User: The target is translation initiation factor IF-1.

Target sequence: MPEQREKKKKDESDSVRAEGVVEEALPNTTFRVKLDTGHDILAYISGKMRIHYIRILPGDRVVLEISPYDTSRGRIVYRR

Starting nanobody, numbered sequentially along the chain: EVQLVESGGGLVQPGRSLTLSCAASGFTFRLYAMGWYRQAPGKQRELVALIFNGLIYYADSVKGRFTISRDNAKNSIYLQMNSLRPEDTALYYCAKLPTLSTSGANNPETYWGQGTQVTVSS

Co-folded model of the target and the binder:
């Protein structure tokens, strides 16, 4: 292929988004989240949410980013 | 550019087994969630199974009978279908998923293969 090898900006984030409901607040600003797939995952809040003092409570619906390199944990990126 | 090529479908008797394969190309395979969906005539496309490395999900209707697996070296996913029933008859699609979601059929960024037909009949 003579076209330039392009770097898709989409691949800048090596993570997959998921949605779930917070079931439990845990120590150190972490949470147990039940994903819509039924998996429980350990979640922590993003730096942006921490800076903006966003509180996460049991029952809240959240969006997470999950790394392909560590699927035991997810980063909460916003609350619905 | 993204290509997903399913194979392994066919006509089988109830209670028999089939293995579906999906070969993927055109993206960095290990970074994405992948899935199998199926669509019977007159029905909506429905999720069968999802895989994202260590996270695996099965629809209730297939749990215990179907097994999804993934081989990153071959850029492939597989669906082992055991104890097949007539209600498993459908066109089976491989999917590249932008989200780990049971609603992936409705996401416009989902990529689909052309499908492989599975027919379970006496």
């Amino acid at each position: 292929m003579p076209e330039q090898r392009e770097k898709k900006k989409k691949d800048e984030s090596d993570s997959v988004r998921a949605e779930g409901v917070v079931e439990e607040a845990l120590p150190n600003t972490t949470f147990r989240v039940k994903l819509d797939t039924g998996h429980d995952i350990l979640a922590y809040i993003s730096g942006k949410m921490r800076i903006h003092y966003i509180r996460i409570l049991p029952g809240d619906r959240v969006v997470l980013e999950i790394s392909p390199y560590d699927t035991s944990r997810g980063r909460i990126v916003y609350r619905r | 550019e993204v290509q997903l090529v399913e194979s392994g479908g066919g006509l089988v008797q109830p209670g028999r087994s089939l293995t579906l394969s999906c070969a993927a190309s055109g993206f960095t395979f290990r970074l994405y969630a992948m899935g199998w969906y199926r669509q019977a005539p007159g029905k909506q496309r429905e999720l069968v199974a999802l895989i994202f490395n260590g996270l695996i999900y099965y629809a209730d209707s297939v749990k215990g009978r179907f097994t999804i697996s993934r081989d990153n070296a071959k850029n492939s996913i597989y669906l082992q279908m055991n104890s097949l029933r007539p209600e498993d008859t459908a066109l089976y699609y491989c999917a590249k998923l932008p989200t780990l979601s049971t609603s992936g059929a409705n996401n416009p960024e989902t990529y689909w293969g052309q499908g492989t037909q599975v027919t379970v009949s006496s």

Reply: All structures and binding outcomes discussed here are computed predictions, not measurements.

User: What does T102→P do in the binder's CDR3?

Reply: It leaves the score about level. T102 rests against target T37, and proline also reaches target D36, but the wider contact brings no clear benefit. The starting design remains the parent.

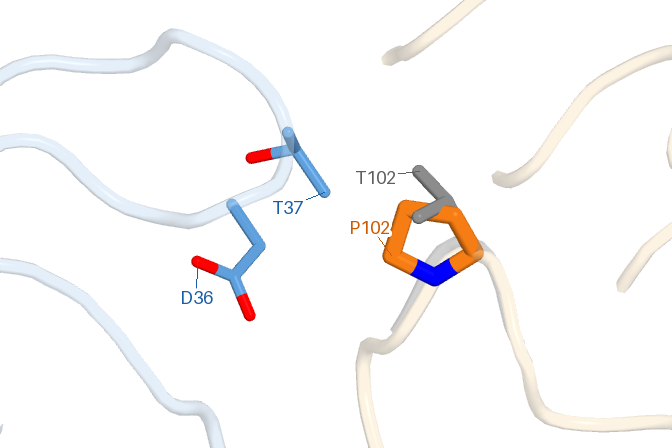
T102→P beside target D36 and T37, with the old side chain gray, the new one orange and target residues blue. The close-ups each come from a single predicted structure, whose polar contacts are dashed; the text goes by what most predictions agree on, which may be fewer bonds.

User: What about I56→Q + Y57→L + E109→Q?

Reply: This mutant is expected to hurt binding and is dropped. In the parent's CDR2, I56 makes a backbone hydrogen bond to target H39 and Y57 lies against target T37, while E109 in CDR3 has no steady partner. The mutant cannot be placed reliably, so the cause is unclear.

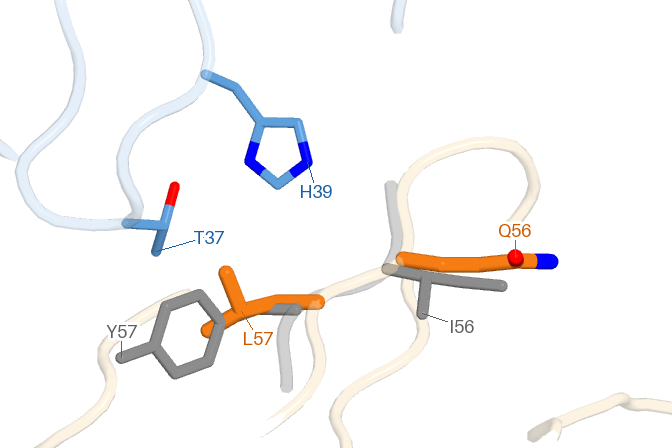
Y57→L and I56→Q near target T37 and H39.

User: And T102→Q?

Reply: It is inferior by the score, so threonine stays. No dependable pose emerges, but a long, flexible amide may suit the spot beside target T37 less well than compact threonine or proline.

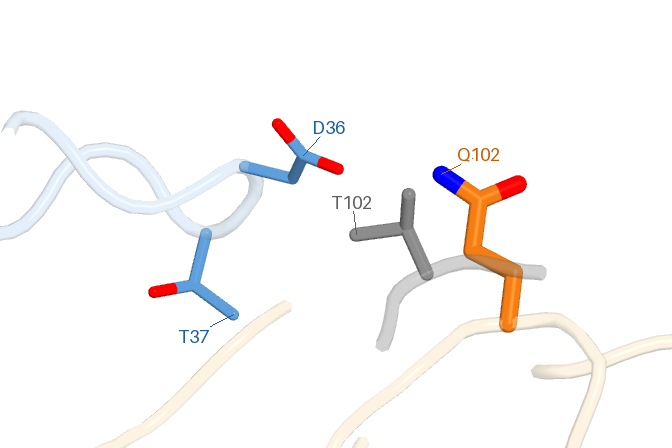
T102→Q with target D36 and T37.

User: How does L31→I + L55→Y + L100→T fare?

Reply: It is predicted to destabilize the complex greatly. The parent, which is kept, sets L31 against target D14, P68 and Y69, and L55 against target H39 and T71, while L100 bonds backbone to backbone with target R17. Reshaping three leucines may spoil that fit, though the mutant's placement is uncertain.

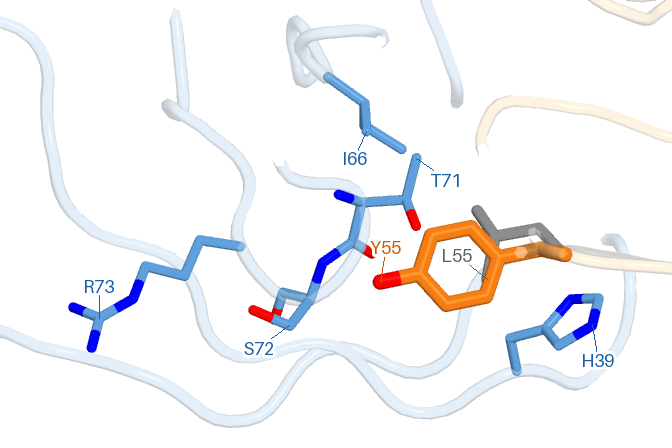
L55→Y laid onto the parent's pose, near target H39, I66 and T71.

User: Does E109→D matter?

Reply: It is expected to make little difference, and E109 stays. Neither acid holds a steady contact with the target, which probably explains why shortening the side chain is tolerated.

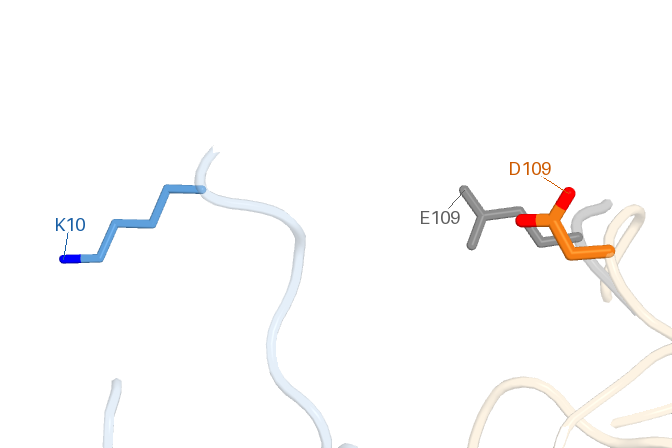
E109→D with target K10.

User: What happens with F52→R + N53→V in CDR2?

Reply: The mutant is far inferior by the score and is set aside. F52 sits among target V16, I66, S67, P68 and T71, and N53 hydrogen-bonds to the P68 backbone. The new contacts are unresolved, but arginine would bring charge to a largely nonpolar patch, and valine's side chain cannot hydrogen-bond.

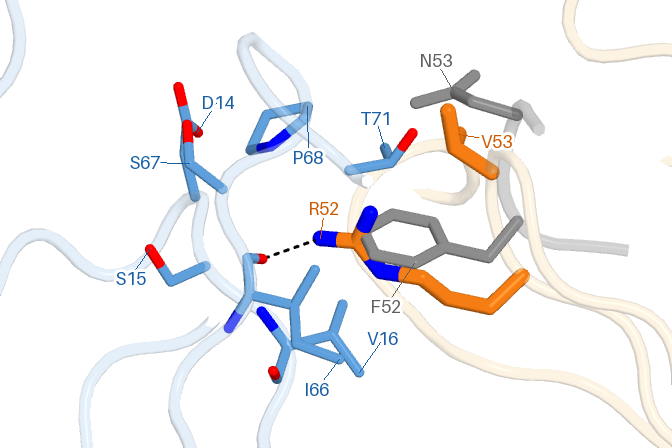
F52→R and N53→V near target V16, I66, P68 and T71.

User: And L31→Y + L55→Q?

Reply: These are expected to hurt badly, so both leucines stay. Tyrosine adds bulk where L31 meets target P68 and Y69, and glutamine adds polarity where L55 meets target H39 and T71. Either could be responsible, and there is no trustworthy pose to consult.

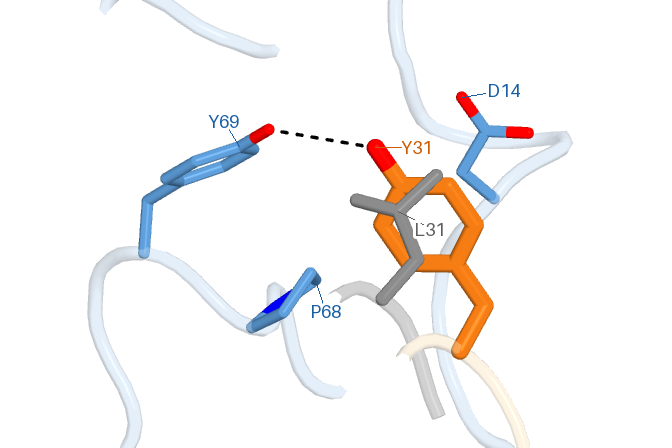
L31→Y beside target D14, P68 and Y69.

User: What of R30→F + F52→I + L55→S?

Reply: Strong destabilization is predicted, and the parent stands. Phenylalanine cannot replace a side-chain hydrogen bond from R30 to target Y69, and the smaller residues at 52 and 55 may cover less of the surface around target T71. This is inference, since the mutant's position is unsettled.

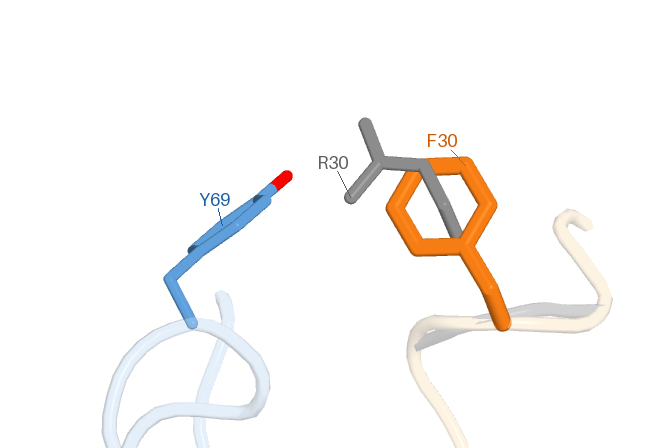
R30→F overlaid on the parent's pose, beside target Y69.

User: How about F52→N + Y57→N?

Reply: By the score it is far inferior, and it is discarded. Small amides replace the rings that cover the target's V16 and I66 patch and its T37. Lost nonpolar packing is a plausible cause, although no reliable structure shows it.

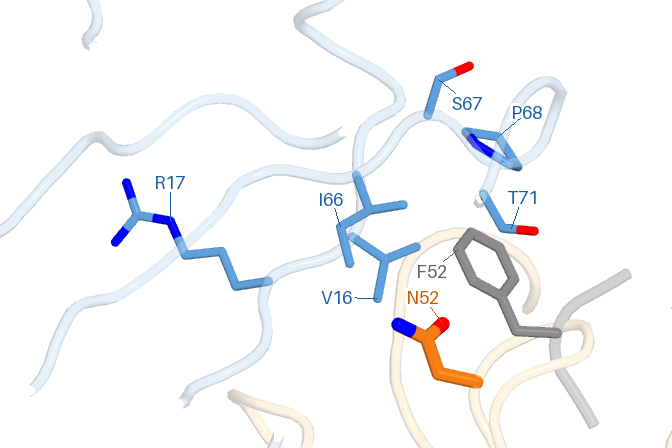
F52→N among target V16, I66, P68 and T71.

User: What does L100→F do in CDR3?

Reply: It is predicted to stabilize the complex greatly, and this mutant becomes the parent. The backbone bond to target R17 persists, while the ring adds packing against target T37 and H39, suggesting that it fills this site more fully than leucine. Binder P98 also gains a backbone bond to R17, though R30 loses its bond to target Y69 and F52 its contact with target S67.

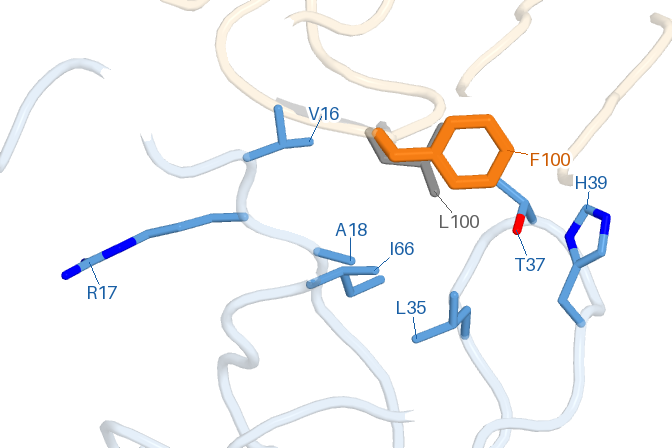
L100→F with target R17, T37 and H39.

User: And R30→K + N53→H + L55→I?

Reply: This set is expected to hurt considerably and is not kept. Position 30 still only grazes the target, H53 preserves the bond to target P68 while adding packing, and I55 meets target H39 and T71 as leucine does. Binder P98 loses its bond to target R17, but the contacts hardly explain so large a drop.

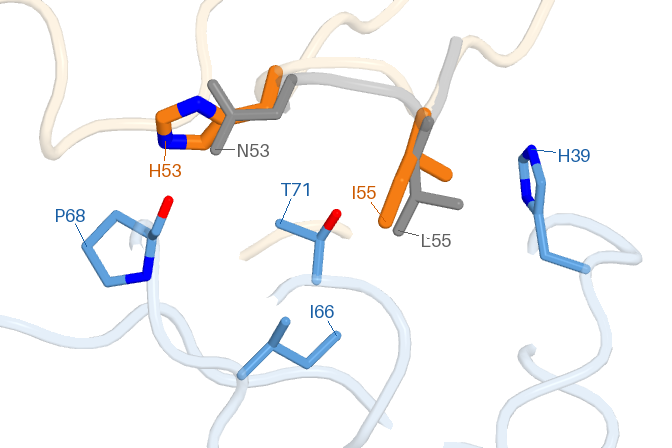
L55→I and N53→H near target H39, P68 and T71.

User: What comes of A33→Y + N53→F + L55→N?

Reply: It is much inferior by the score, leaving the parent unchanged. A33 just brushes target V16, so tyrosine may not fit. Phenylalanine would forfeit the bond from N53 to target P68, and asparagine makes position 55 polar. With no credible pose, these remain possibilities.

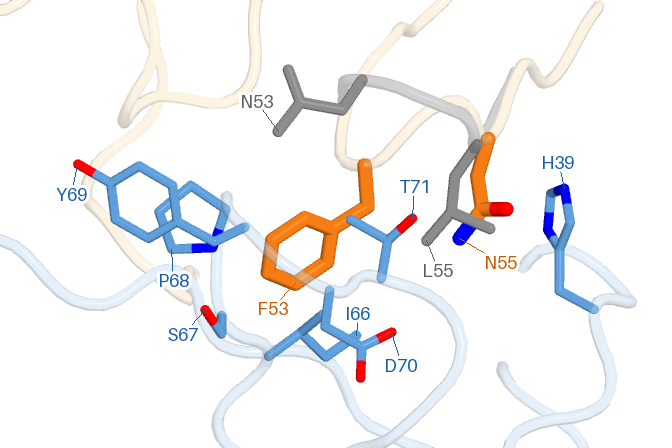
L55→N and N53→F laid onto the parent's pose, near target H39, P68 and T71.

User: How does F52→L + T102→P compare?

Reply: It is expected to help, and both substitutions carry forward. L52 keeps the ring's contacts with target V16, I66, P68 and T71, and P102 adds target D36 to T37, though binder P98 loses its bond to target R17. Proline alone is neutral in the starting design, so the gain may come from leucine or from the combination.

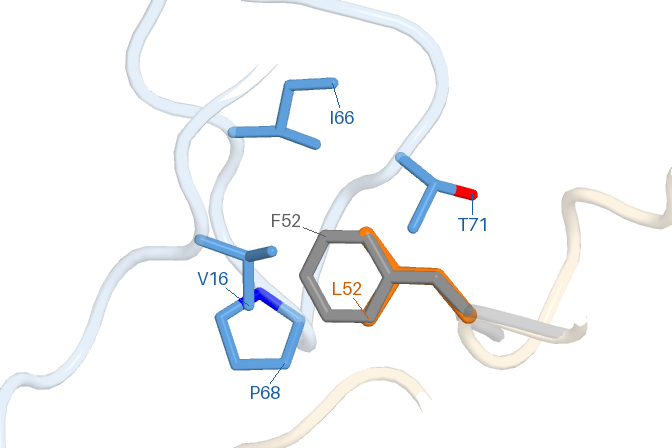
F52→L among target V16, I66, P68 and T71, with the old binder laid onto the new pose.

User: What about L52→G + F100→L?

Reply: The score is about unchanged, so the parent stays. G52 only skims target V16, and L100 trades target H39 for A18. The binder shifts: G26 and T28 lose their bonds to target K9 and E12, while L31, L55 and T99 pick up target D14, I66 and A18, respectively. That repositioning may offset the smaller side chains.

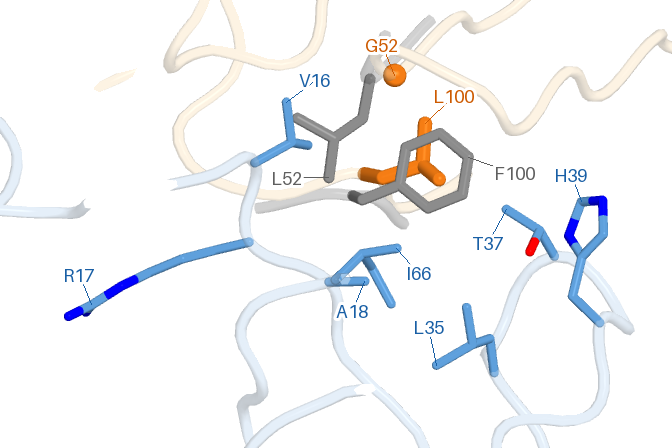
F100→L and L52→G near target V16, A18, H39 and I66.

User: And F100→L alone?

Reply: It is predicted to destabilize the complex sharply, so F100 is retained. Leucine keeps target R17 and T37 but no longer reaches H39. CDR1 also loses contacts with target K8, K9 and E12, although R30 regains its bond to target Y69. The ring may therefore support the wider pose as well as local packing.

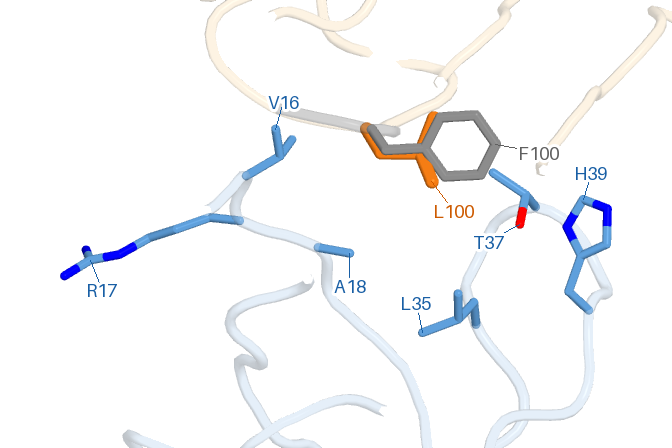
F100→L beside target R17, T37 and H39.

User: What does G104→N do?

Reply: It is expected to neither help nor hurt, and glycine stays. Neither residue engages the target steadily from this CDR3 position, and binder P102 loses contact with target T37 at no evident cost.

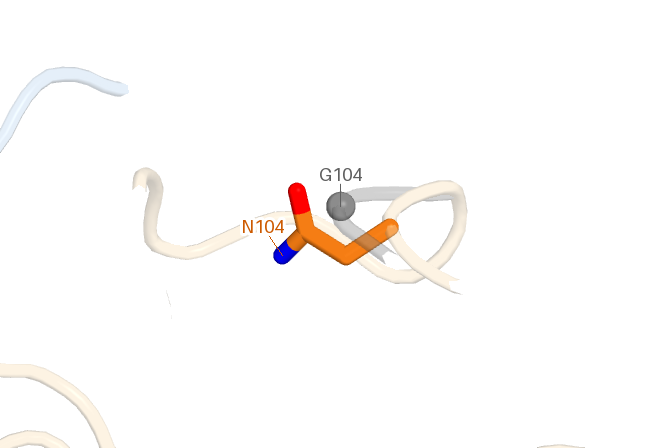
G104→N, with no target residue close enough to draw.

User: How about L52→F + N53→G + G54→L?

Reply: This mutant is superior by the score and becomes the parent. F52 adds target S67 to its contacts, G53 gives up the bond to target P68, and L54 makes a backbone bond to target T71, which G54 only brushes. Binder P98 regains target R17, while L31 leaves target Y69. Moving the glycine may let CDR2 settle differently, but no single substitution can take the credit.

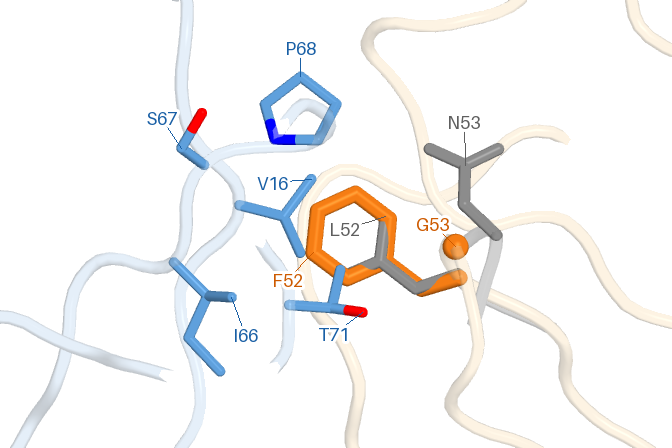
L52→F and N53→G near target V16, I66, S67, P68 and T71.

User: And L31→R + L54→G + G104→N?

Reply: It is expected to hurt and is not adopted. R31 lies against target S13 and D14, whereas L31 meets K8 and E12, and binder G26 and T28 lose backbone bonds to target K9 and E12. G54 keeps the bond to target T71 and N104 has no steady partner, so disruption of CDR1 is a plausible but unproven cause.

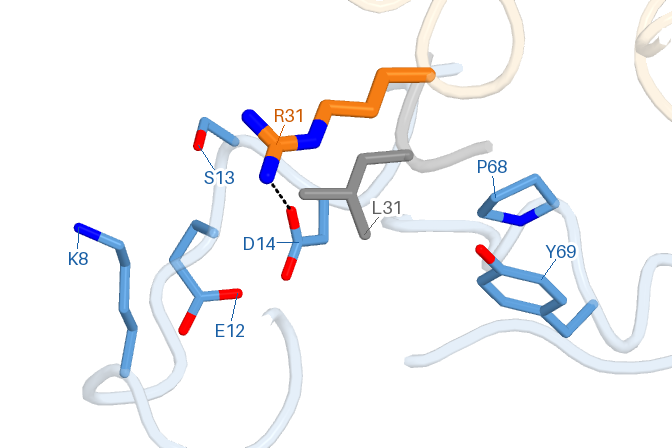
L31→R among target K8, E12, S13 and D14.

User: Which design is best overall, and what does this target want?

Reply: The best carries N53→G + G54→L + L100→F + T102→P. It is far superior to the start by the score, and its interface is predicted with confidence.

Final sequence: EVQLVESGGGLVQPGRSLTLSCAASGFTFRLYAMGWYRQAPGKQRELVALIFGLLIYYADSVKGRFTISRDNAKNSIYLQMNSLRPEDTALYYCAKLPTFSPSGANNPETYWGQGTQVTVSS

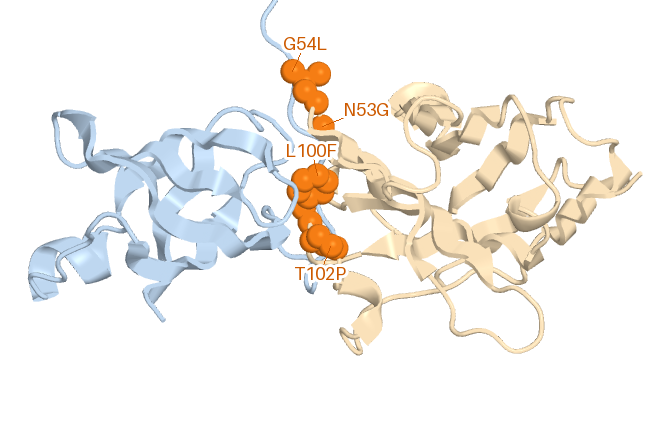
The final complex, with the target pale blue, the binder pale orange and side chains that differ from the start as orange spheres.

The predictions most clearly favor phenylalanine at binder position 100, lying against target T37 and H39 while the CDR3 backbone pairs with target R17. Leucine keeps pace only alongside G52, in a shifted pose. At 102 they favor compact proline or threonine over glutamine, while 104 and 109 tolerate the substitutions tried alone.

In CDR2, they favor phenylalanine or leucine at 52 on the target's V16, I66 and P68 patch, with G53 and L54 accompanying the phenylalanine. L55 and Y57 supply further packing, and backbone bonds reach target H39 and T71. In CDR1, the favored design keeps G26, T28 and L31 along the target's charged N-terminal stretch, with R30 forming a salt bridge to target E3.

The predictions argue against polar or charged residues at 52 and against replacing L31, L55 or Y57, although that evidence comes entirely from combined substitutions.